Stepwise editing of a minibinder against an aromatic-ring-hydroxylating dioxygenase beta subunit

The target is the beta subunit of an aromatic-ring-hydroxylating dioxygenase from Mycobacteriales.

Target sequence: MLTSSVEDRRARAAYLVDELLAAYARAVDDQDFTAWLALFASECAYEVRAMENVREGLPLAYMMDDCRERLADRVKMIQEVWAGTVEPYDTRHFQQRTAMRELGEDRWEVRSNVLVTYTGASGEPGILVSGYSEDVVVFDDETALFQQKFVVVDNTPPRYLVYPV

Starting binder sequence: GSGRSVDLYELIYIVKGDKKNKEKIEEIKKDSKFQKKIIKGVKFYKKKAPKDQQELAKEVLKELN

Structure prediction before any mutation:
């Protein structure tokens, strides 16, 4: 067994985290919500909050899934309810990792800037979400998974958030 | 856990649907301090949201008192 330096562990973690962030963007932008759900650990949480509610300490979120089962229910909601009710749109996720901190072996706190653009059915472009994400990532062998993904949205989205951000 | 939090889109779903599943709204109303915080958050959303979502937020506020 070779001993890794702190820098080697961080470099490996950054690679795995960046691969996870790329897979995330691909899954949500391809509207492959089975792939999206697969990016989360068996014990996980997902939240999307308005920045104002965070700053004011208000316990309201746009989306709050406190377990994997609620994430799965969100996927069903998208496919069975919202698809026939809300006007569809396309997205493009842009993520920039800005910080990482080791919480334990194979578990890292990750912060990223988040920009999500949308294109509506008529072709109108816009910014859907501008904000940041505070995530907890765990590694299972060579695979990174979200144990937590907490998105804070700086803007007021110009339309209903049908899909995960 | 992050403590007690409320999913806004779940509340909107409740007011768009039928009255069968208002349990979450009634749970909020049992704690007046928590209720006031939720109402404040929904009011913030209503003020800035697109017009169609403002109407849904009004309905959520009506249910919350």
């Amino acid at each position: 067994m070779l001993t890794s330096s702190v820098e080697d562990r961080r470099a490996r973690a950054a690679y795995l985290v960046d691969e996870l962030l790329a897979a995330y963007a691909r899954a949500v932008d391809d509207q492959d919500f089975t792939a999206w759900l697969a990016l989360f650990a068996s014990e996980c949480a997902y939240e999307v909050r308005a920045m104002e509610n965070v700053r004011e300490g208000l316990p309201l979120a746009y989306m709050m899934d406190d377990c994997r089962e609620r994430l799965a229910d969100r996927v069903k909601m998208i496919q069975e309810v919202w698809a026939g009710t809300v006007e569809p749109y396309d997205t493009r996720h842009f993520q920039q990792r800005t910080a990482m901190r080791e919480l334990g072996e194979d578990r890292w706190e990750v912060r990223s800037n988040v920009l999500v653009t949308y294109t509506g059915a008529s072709g109108e472009p816009g910014i859907l979400v501008s904000g940041y994400s505070e995530d907890v990532v765990v590694f299972d062998d060579e695979t990174a998974l979200f144990q937590q993904k907490f998105v804070v949205v700086d803007n007021t989205p110009p339309r209903y958030l049908v899909y995960p951000v | 856990g992050s403590g007690r939090s409320v999913d806004l889109y779940e509340l909107i779903y409740i007011v768009k649907g039928d009255k069968k599943n208002k349990e979450k709204i009634e749970e909020i109303k049992k704690d007046s301090k928590f209720q006031k915080k939720i109402i404040k958050g929904v009011k913030f959303y209503k003020k800035k949201a697109p017009k169609d979502q403002q109407e849904l937020a009004k309905e959520v506020l009506k249910e919350l008192n």

All structures and changes in binding described here come from computation, and none has been measured.

The first step applies L8K to the starting design, the initial baseline. Binder L8, in the first helix, rests against target L60 and Y62 and shares a backbone hydrogen bond with A61. Our calculations indicate that L8K strongly disfavors complex formation. Lysine keeps the backbone bond and the contact with target Y62 but leaves L60, which suggests that a charged side chain suits this hydrophobic patch poorly.

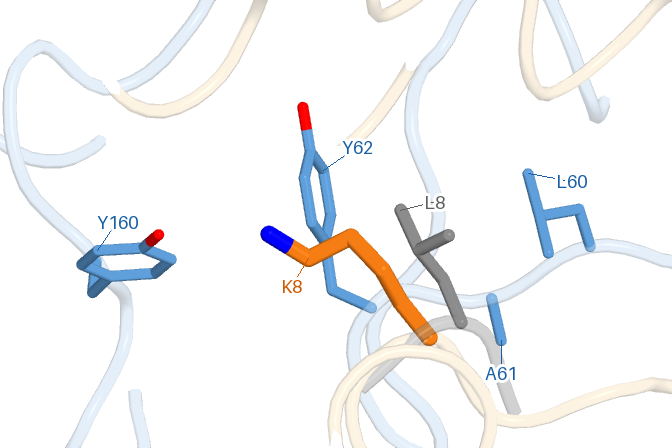
L8K beside target L60, A61, Y62 and Y160, with the old side chain gray, the new one orange and target residues blue. Here and below, any dashes link polar atoms that lie close in one sampled model; the discussion ignores those that don't recur across predictions.

Step 2 combines L8V, K16F and Y45H. Binder L8 and Y45 both lie against target Y62, while binder K16 grazes target W82 and T85. Predicted binding suffers greatly. Valine retains the leucine's partners, histidine only brushes target Y62, and phenylalanine finds no stable contact. Looser packing around target Y62 may be responsible, although the edits are not separated.

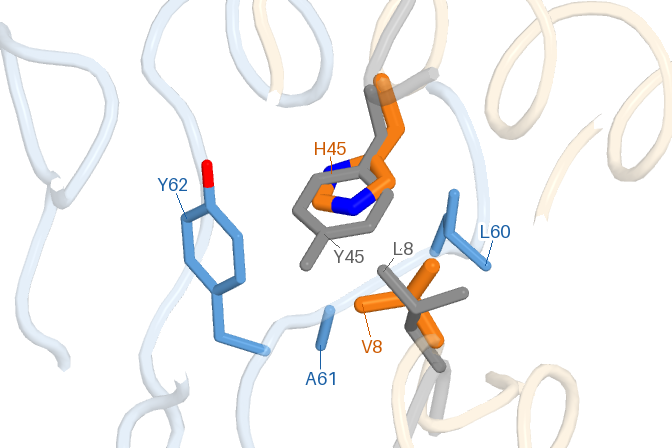
L8V and Y45H with target L60, A61 and Y62.

Step 3 makes V6F, V42I and F44K. Binder V6 sits against target L60, which binder V42 just reaches, and binder F44 covers target E52, E56 and L58. Under these edits, computed affinity moves downward. Binder K44 forms a salt bridge with target E56, but positions 6 and 44 give up packing on target L60, E52 and L58, a loss that may outweigh the new charge pair.

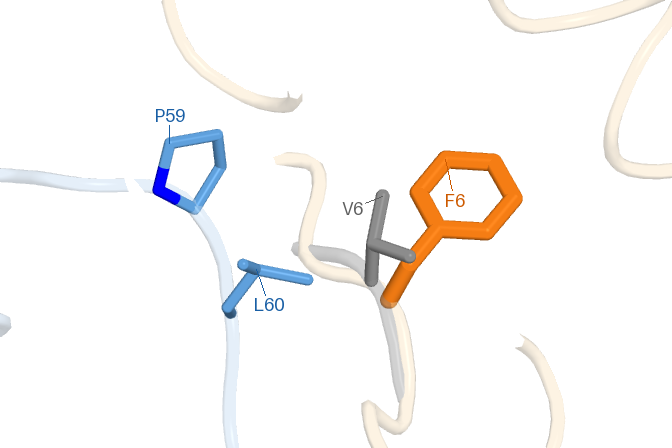
V6F with target P59 and L60.

Step 4 introduces S5V in the binder's N-terminal loop, where serine hydrogen-bonds to target R49. The S5V variant is predicted to bind the target better and becomes the baseline. Valine nestles against target P59, L60 and M64, and binder Y9 gains a backbone hydrogen bond with target Y62. Covering this nonpolar surface appears to be worth more than the serine's polar contact.

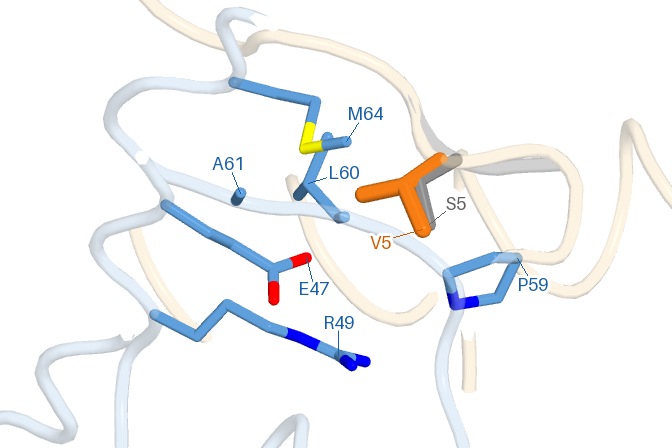
S5V with target R49, P59, L60 and M64.

Step 5 pairs D7V with A49Q. Binder D7 forms salt bridges with target R70 and R74, contacts M63 and M64, and hydrogen-bonds to the M64 backbone; binder A49 grazes target T156. Per the model, the pair probably lowers affinity sharply. Valine retains only the packing on target M64. The missing carboxylate is a plausible cause, but A49Q may contribute.

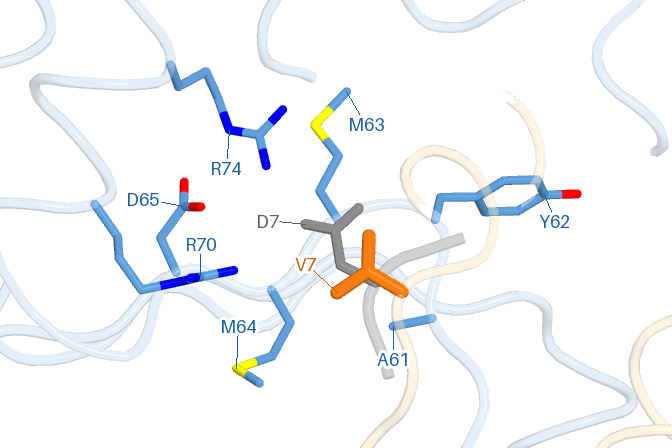
D7V with target M63, M64, R70 and R74.

Step 6 makes R4P, K37H and I38V. Binder R4 skims target P59; in the third helix, binder K37 contacts target L58 and P59, and binder I38 contacts target P59 and L60. The calculations indicate that these edits strongly disfavor complex formation. Histidine keeps only target P59, which valine and proline scarcely reach, so thinner coverage of this nonpolar stretch may explain the loss.

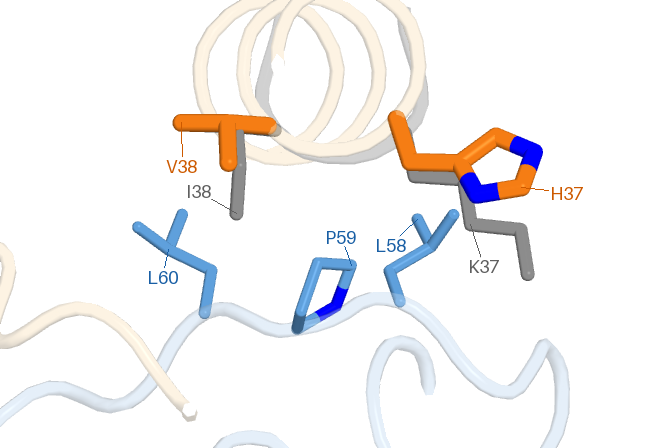
K37H and I38V with target L58, P59 and L60.

Step 7 combines L8R and F34W. Binder L8 lies on target L60 and Y62, and binder F34 on target P59. Modelled binding suffers severely. Tryptophan preserves its contact, but arginine trades target L60 for Y160, and binder Y9 loses its hold on target Y62 and L161. As with lysine, charge at position 8 is the likely difficulty.

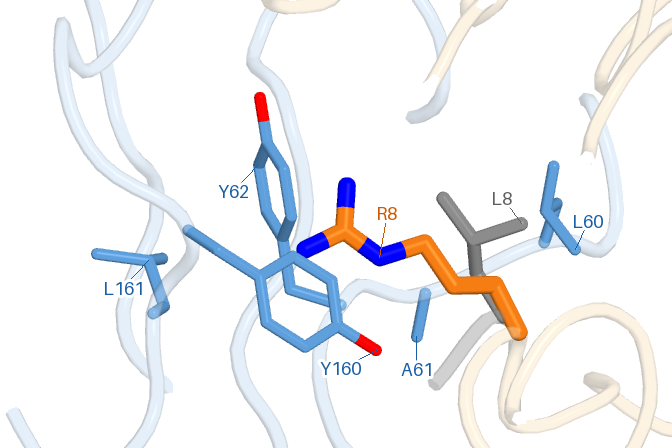
L8R with target L60, Y62, Y160 and L161.

Step 8 is Y45K alone, replacing a binder ring that leans on target Y62. Under this edit, predicted affinity falls steeply. The variant cannot be placed on the target with confidence, so its contacts are unknown. The aromatic packing is probably an anchor that a flexible, charged lysine cannot replace.

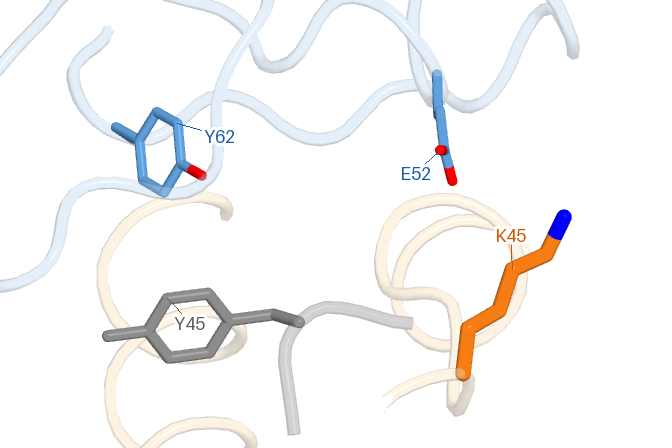
Y45K laid onto the baseline pose, with target E52 and Y62.

Step 9 joins D7A and I38W. Binder D7 pairs with target R70 and R74, and binder I38 fits against target P59 and L60. The variant is expected to bind the target far worse. No reliable binding geometry emerges. Lost salt bridges, crowding by tryptophan or both could be responsible.

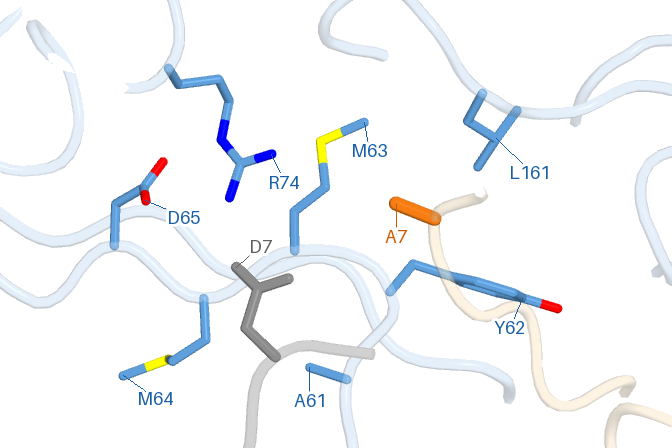
D7A laid onto the baseline pose, with target M63, M64, D65 and R74.

Step 10 makes Y9M, K37W and P50R. Binder Y9 sits among target Y62, M63, Y160 and L161 and hydrogen-bonds to the L161 backbone. Binder K37 touches target L58 and P59, and binder P50 touches target P158. Per the model, the combination probably lowers affinity by a wide margin. Methionine loses target M63, Y160 and the bond to L161, while arginine approaches the like-charged target R159. Either effect could be costly; tryptophan keeps the lysine's partners.

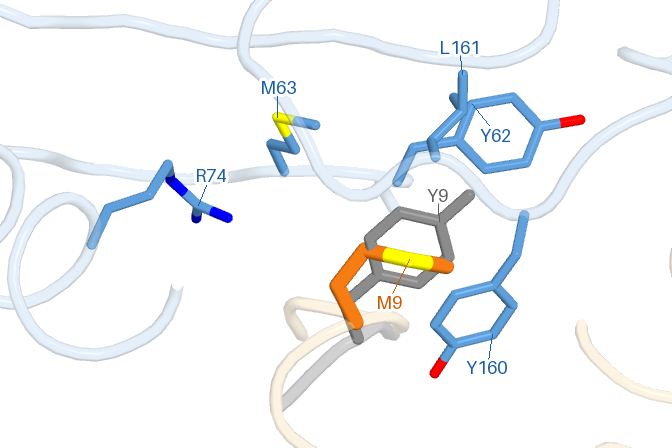
Y9M with target Y62, M63, Y160 and L161.

Step 11 places K30A in the binder's second helix, at a residue with no persistent target contact. Our calculations indicate that the edit is roughly neutral toward complex formation, and it is not carried forward. Alanine also makes no stable contact, consistent with a position outside the interface.

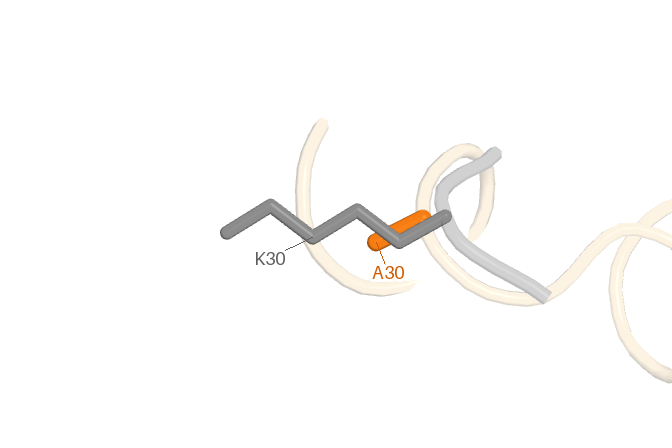
K30A, with no target residue near enough to be drawn.

Step 12 tests L8E, again replacing the binder leucine that meets target L60 and Y62. Predicted binding suffers heavily. Glutamate stays on target L60 but leaves Y62, and binder Y9 loses its backbone bond to that tyrosine. Together with L8K, this suggests that the site tolerates neither sign of charge.

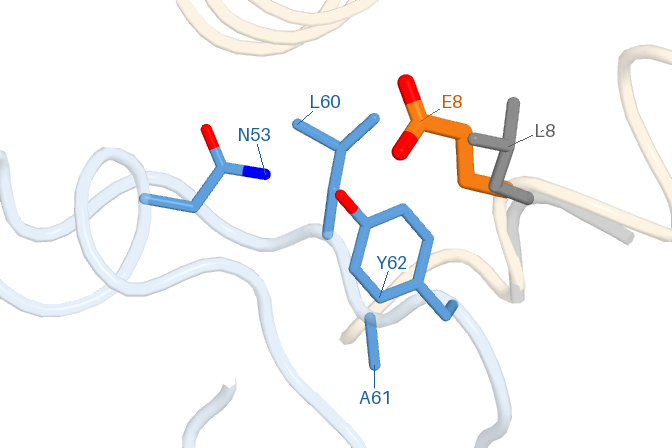
L8E with target N53, L60, A61 and Y62.

Step 13 combines Y13A, F44L and Q53M. In the baseline, binder Y13 contacts target M77 and W82, binder F44 target E52, and binder Q53 target Y160. Under these edits, computed affinity moves upward, and all three join S5V in the baseline. Alanine still meets target W82, leucine only skims the target, and methionine lies on target Y160. Methionine may suit that ring better than polar glutamine does, but no edit can be credited individually.

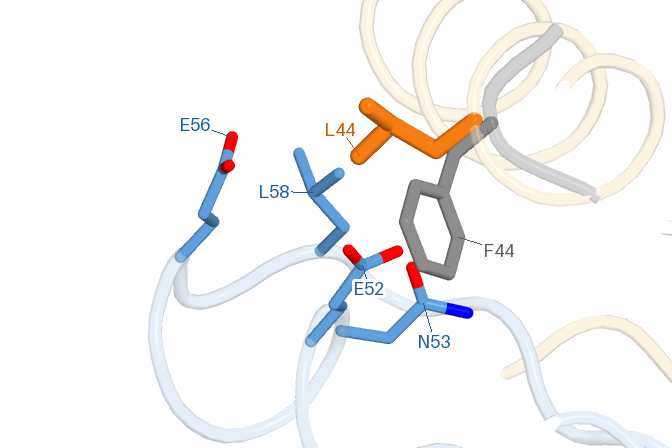
F44L with target E52, N53, E56 and L58.

Step 14 pairs V6L with E10H. Binder V6 touches target L60 and makes backbone hydrogen bonds with P59 and A61, while binder E10 forms a salt bridge with target R70. The variant is predicted to bind the target worse. The backbone bonds survive, but the salt bridge disappears and leucine, like phenylalanine earlier, loses target L60. Both losses may matter.

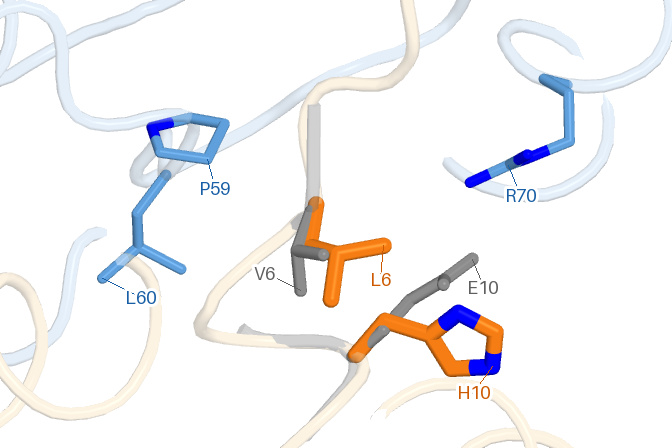
V6L and E10H with target P59, L60 and R70.

Step 15 makes L8V, K16Q and P50V. Binder L8 rests on target L60 and Y62, binder K16 brushes target W82 and V86, and binder P50 meets target P158. The model suggests that these edits greatly lower affinity. Binder V8 keeps the same partners, yet neighboring Y9 loses its backbone bond with target Y62 and its contact with M63. Binder V50 hardly reaches target P158, and binder Q16 has no stable partner. Valine's shape at position 8 or the loss of the loop proline may unsettle the fit.

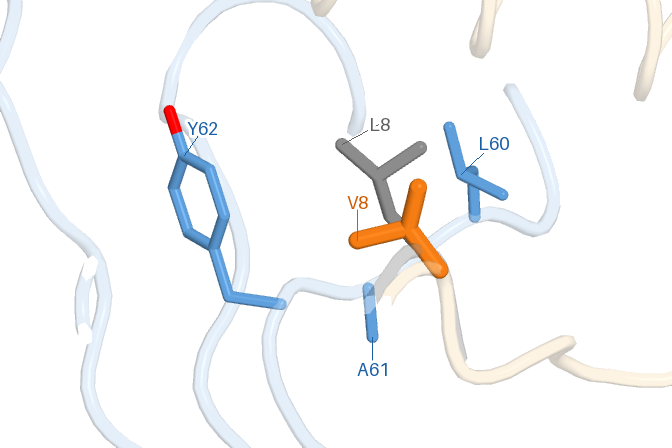
L8V with target L60, A61 and Y62.

Step 16 combines I12G, K37V and P50W. Binder I12 grazes target Y160, while binder K37 and P50 contact target P59 and P158, respectively. Our calculations indicate that the set strongly disfavors complex formation. The binder adopts a different pose, with tryptophan against target D73, K76, M77, E80 and V81 and the other edited residues disengaged. A helix-weakening glycine and a bulky loop residue could each undermine the original arrangement.

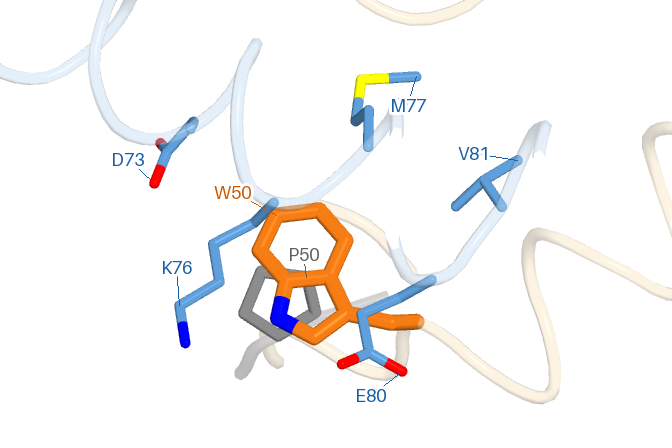
P50W with target D73, K76, M77, E80 and V81, with the old binder laid onto the new pose.

Step 17 introduces D18E and K20N in a binder loop. D18 only brushes target M77, and binder K20 has no lasting contact. Predicted binding improves, and both edits enter the baseline. Glutamate lies against target V81 and hydrogen-bonds to W82 and T85, whereas asparagine remains unengaged. The added methylene plausibly brings the carboxylate within reach of this target helix, though D18E is not tested alone.

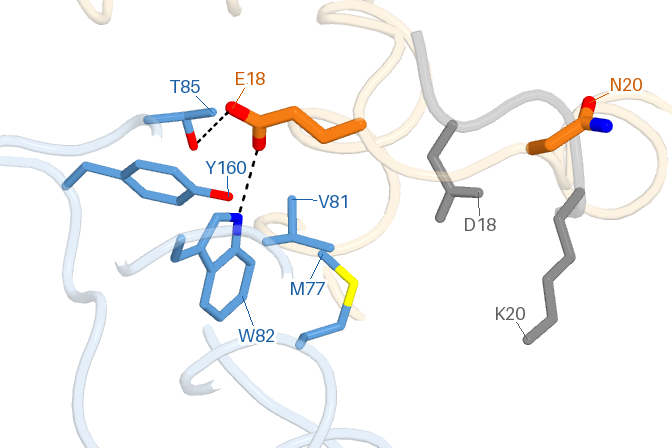
D18E and K20N with target M77, V81, W82 and T85.

Step 18 pairs K37Y with M53F. Binder K37 lies along target L58 and P59, and binder M53 on target Y160. Under these edits, modelled affinity moves downward. Both rings keep their predecessors' partners, so the contacts do not explain the decline.

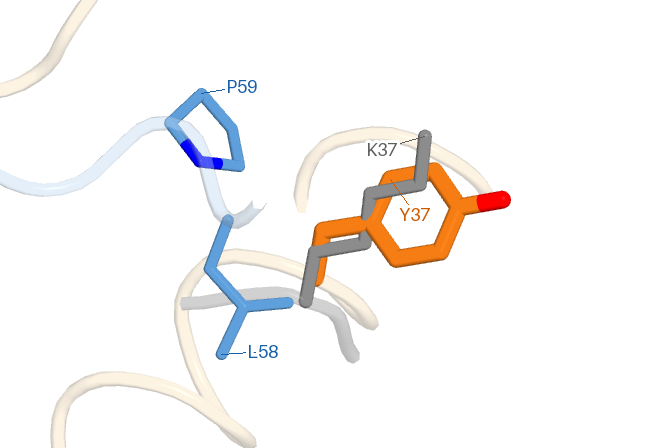
K37Y with target L58 and P59.

Step 19 makes A49L at a binder loop residue that lightly touches target T156. The variant is predicted to bind the target far worse. Leucine grazes target Y62, binder Y45 picks up target A50 and N53, and binder L8 and I38 lose target Y62 and L60, respectively. The larger side chain seems to displace the central packing, a reading compatible with the earlier variant containing A49Q.

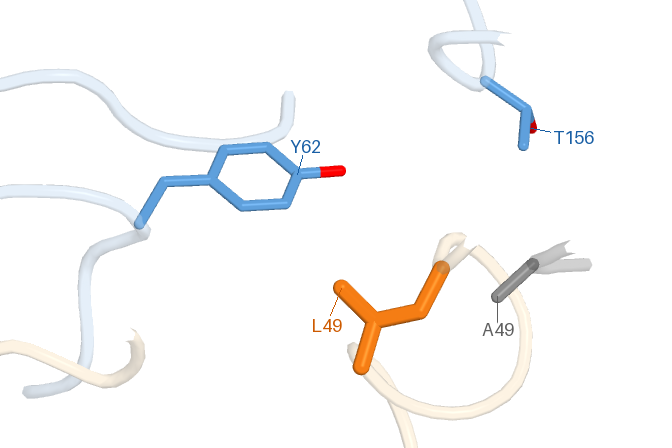
A49L with target Y62 and T156.

The best design is the baseline from step 17, carrying S5V, Y13A, D18E, K20N, F44L and Q53M. It is predicted to bind far better than the starting design, and its interface is modelled with confidence.

Final binder sequence: GSGRVVDLYELIAIVKGEKNNKEKIEEIKKDSKFQKKIIKGVKLYKKKAPKDMQELAKEVLKELN

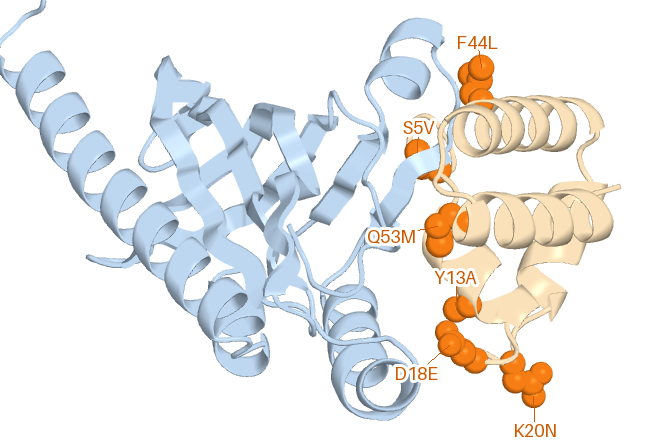
The final complex, with the target pale blue, the binder pale orange and side chains that differ from the start as orange spheres.

The predictions favor a binder whose residues 5 to 9 follow target P59 to M64, joining backbone hydrogen bonds to close nonpolar packing. Single edits support valine at binder position 5, leucine at 8, tyrosine at 45 against target Y62, and a small residue such as alanine at 49. Combined edits suggest, less directly, keeping binder V6, Y9 and I38 on the same surface, K37 along target L58 and P59, and binder P50 on target P158.

Around this core, the favored designs place acidic residues at binder position 7, facing target R70 and R74, and at position 10, facing R70. Glutamate at 18, reaching target W82 and T85, and methionine at 53, against target Y160, each belong to a favorable combination, and large rings appear dispensable at binder positions 13 and 44. The predictions argue against charge at binder position 8, lysine at 45 and bulk at 49, and more tentatively against enlarging V6, removing the acids at 7 and 10, or replacing P50.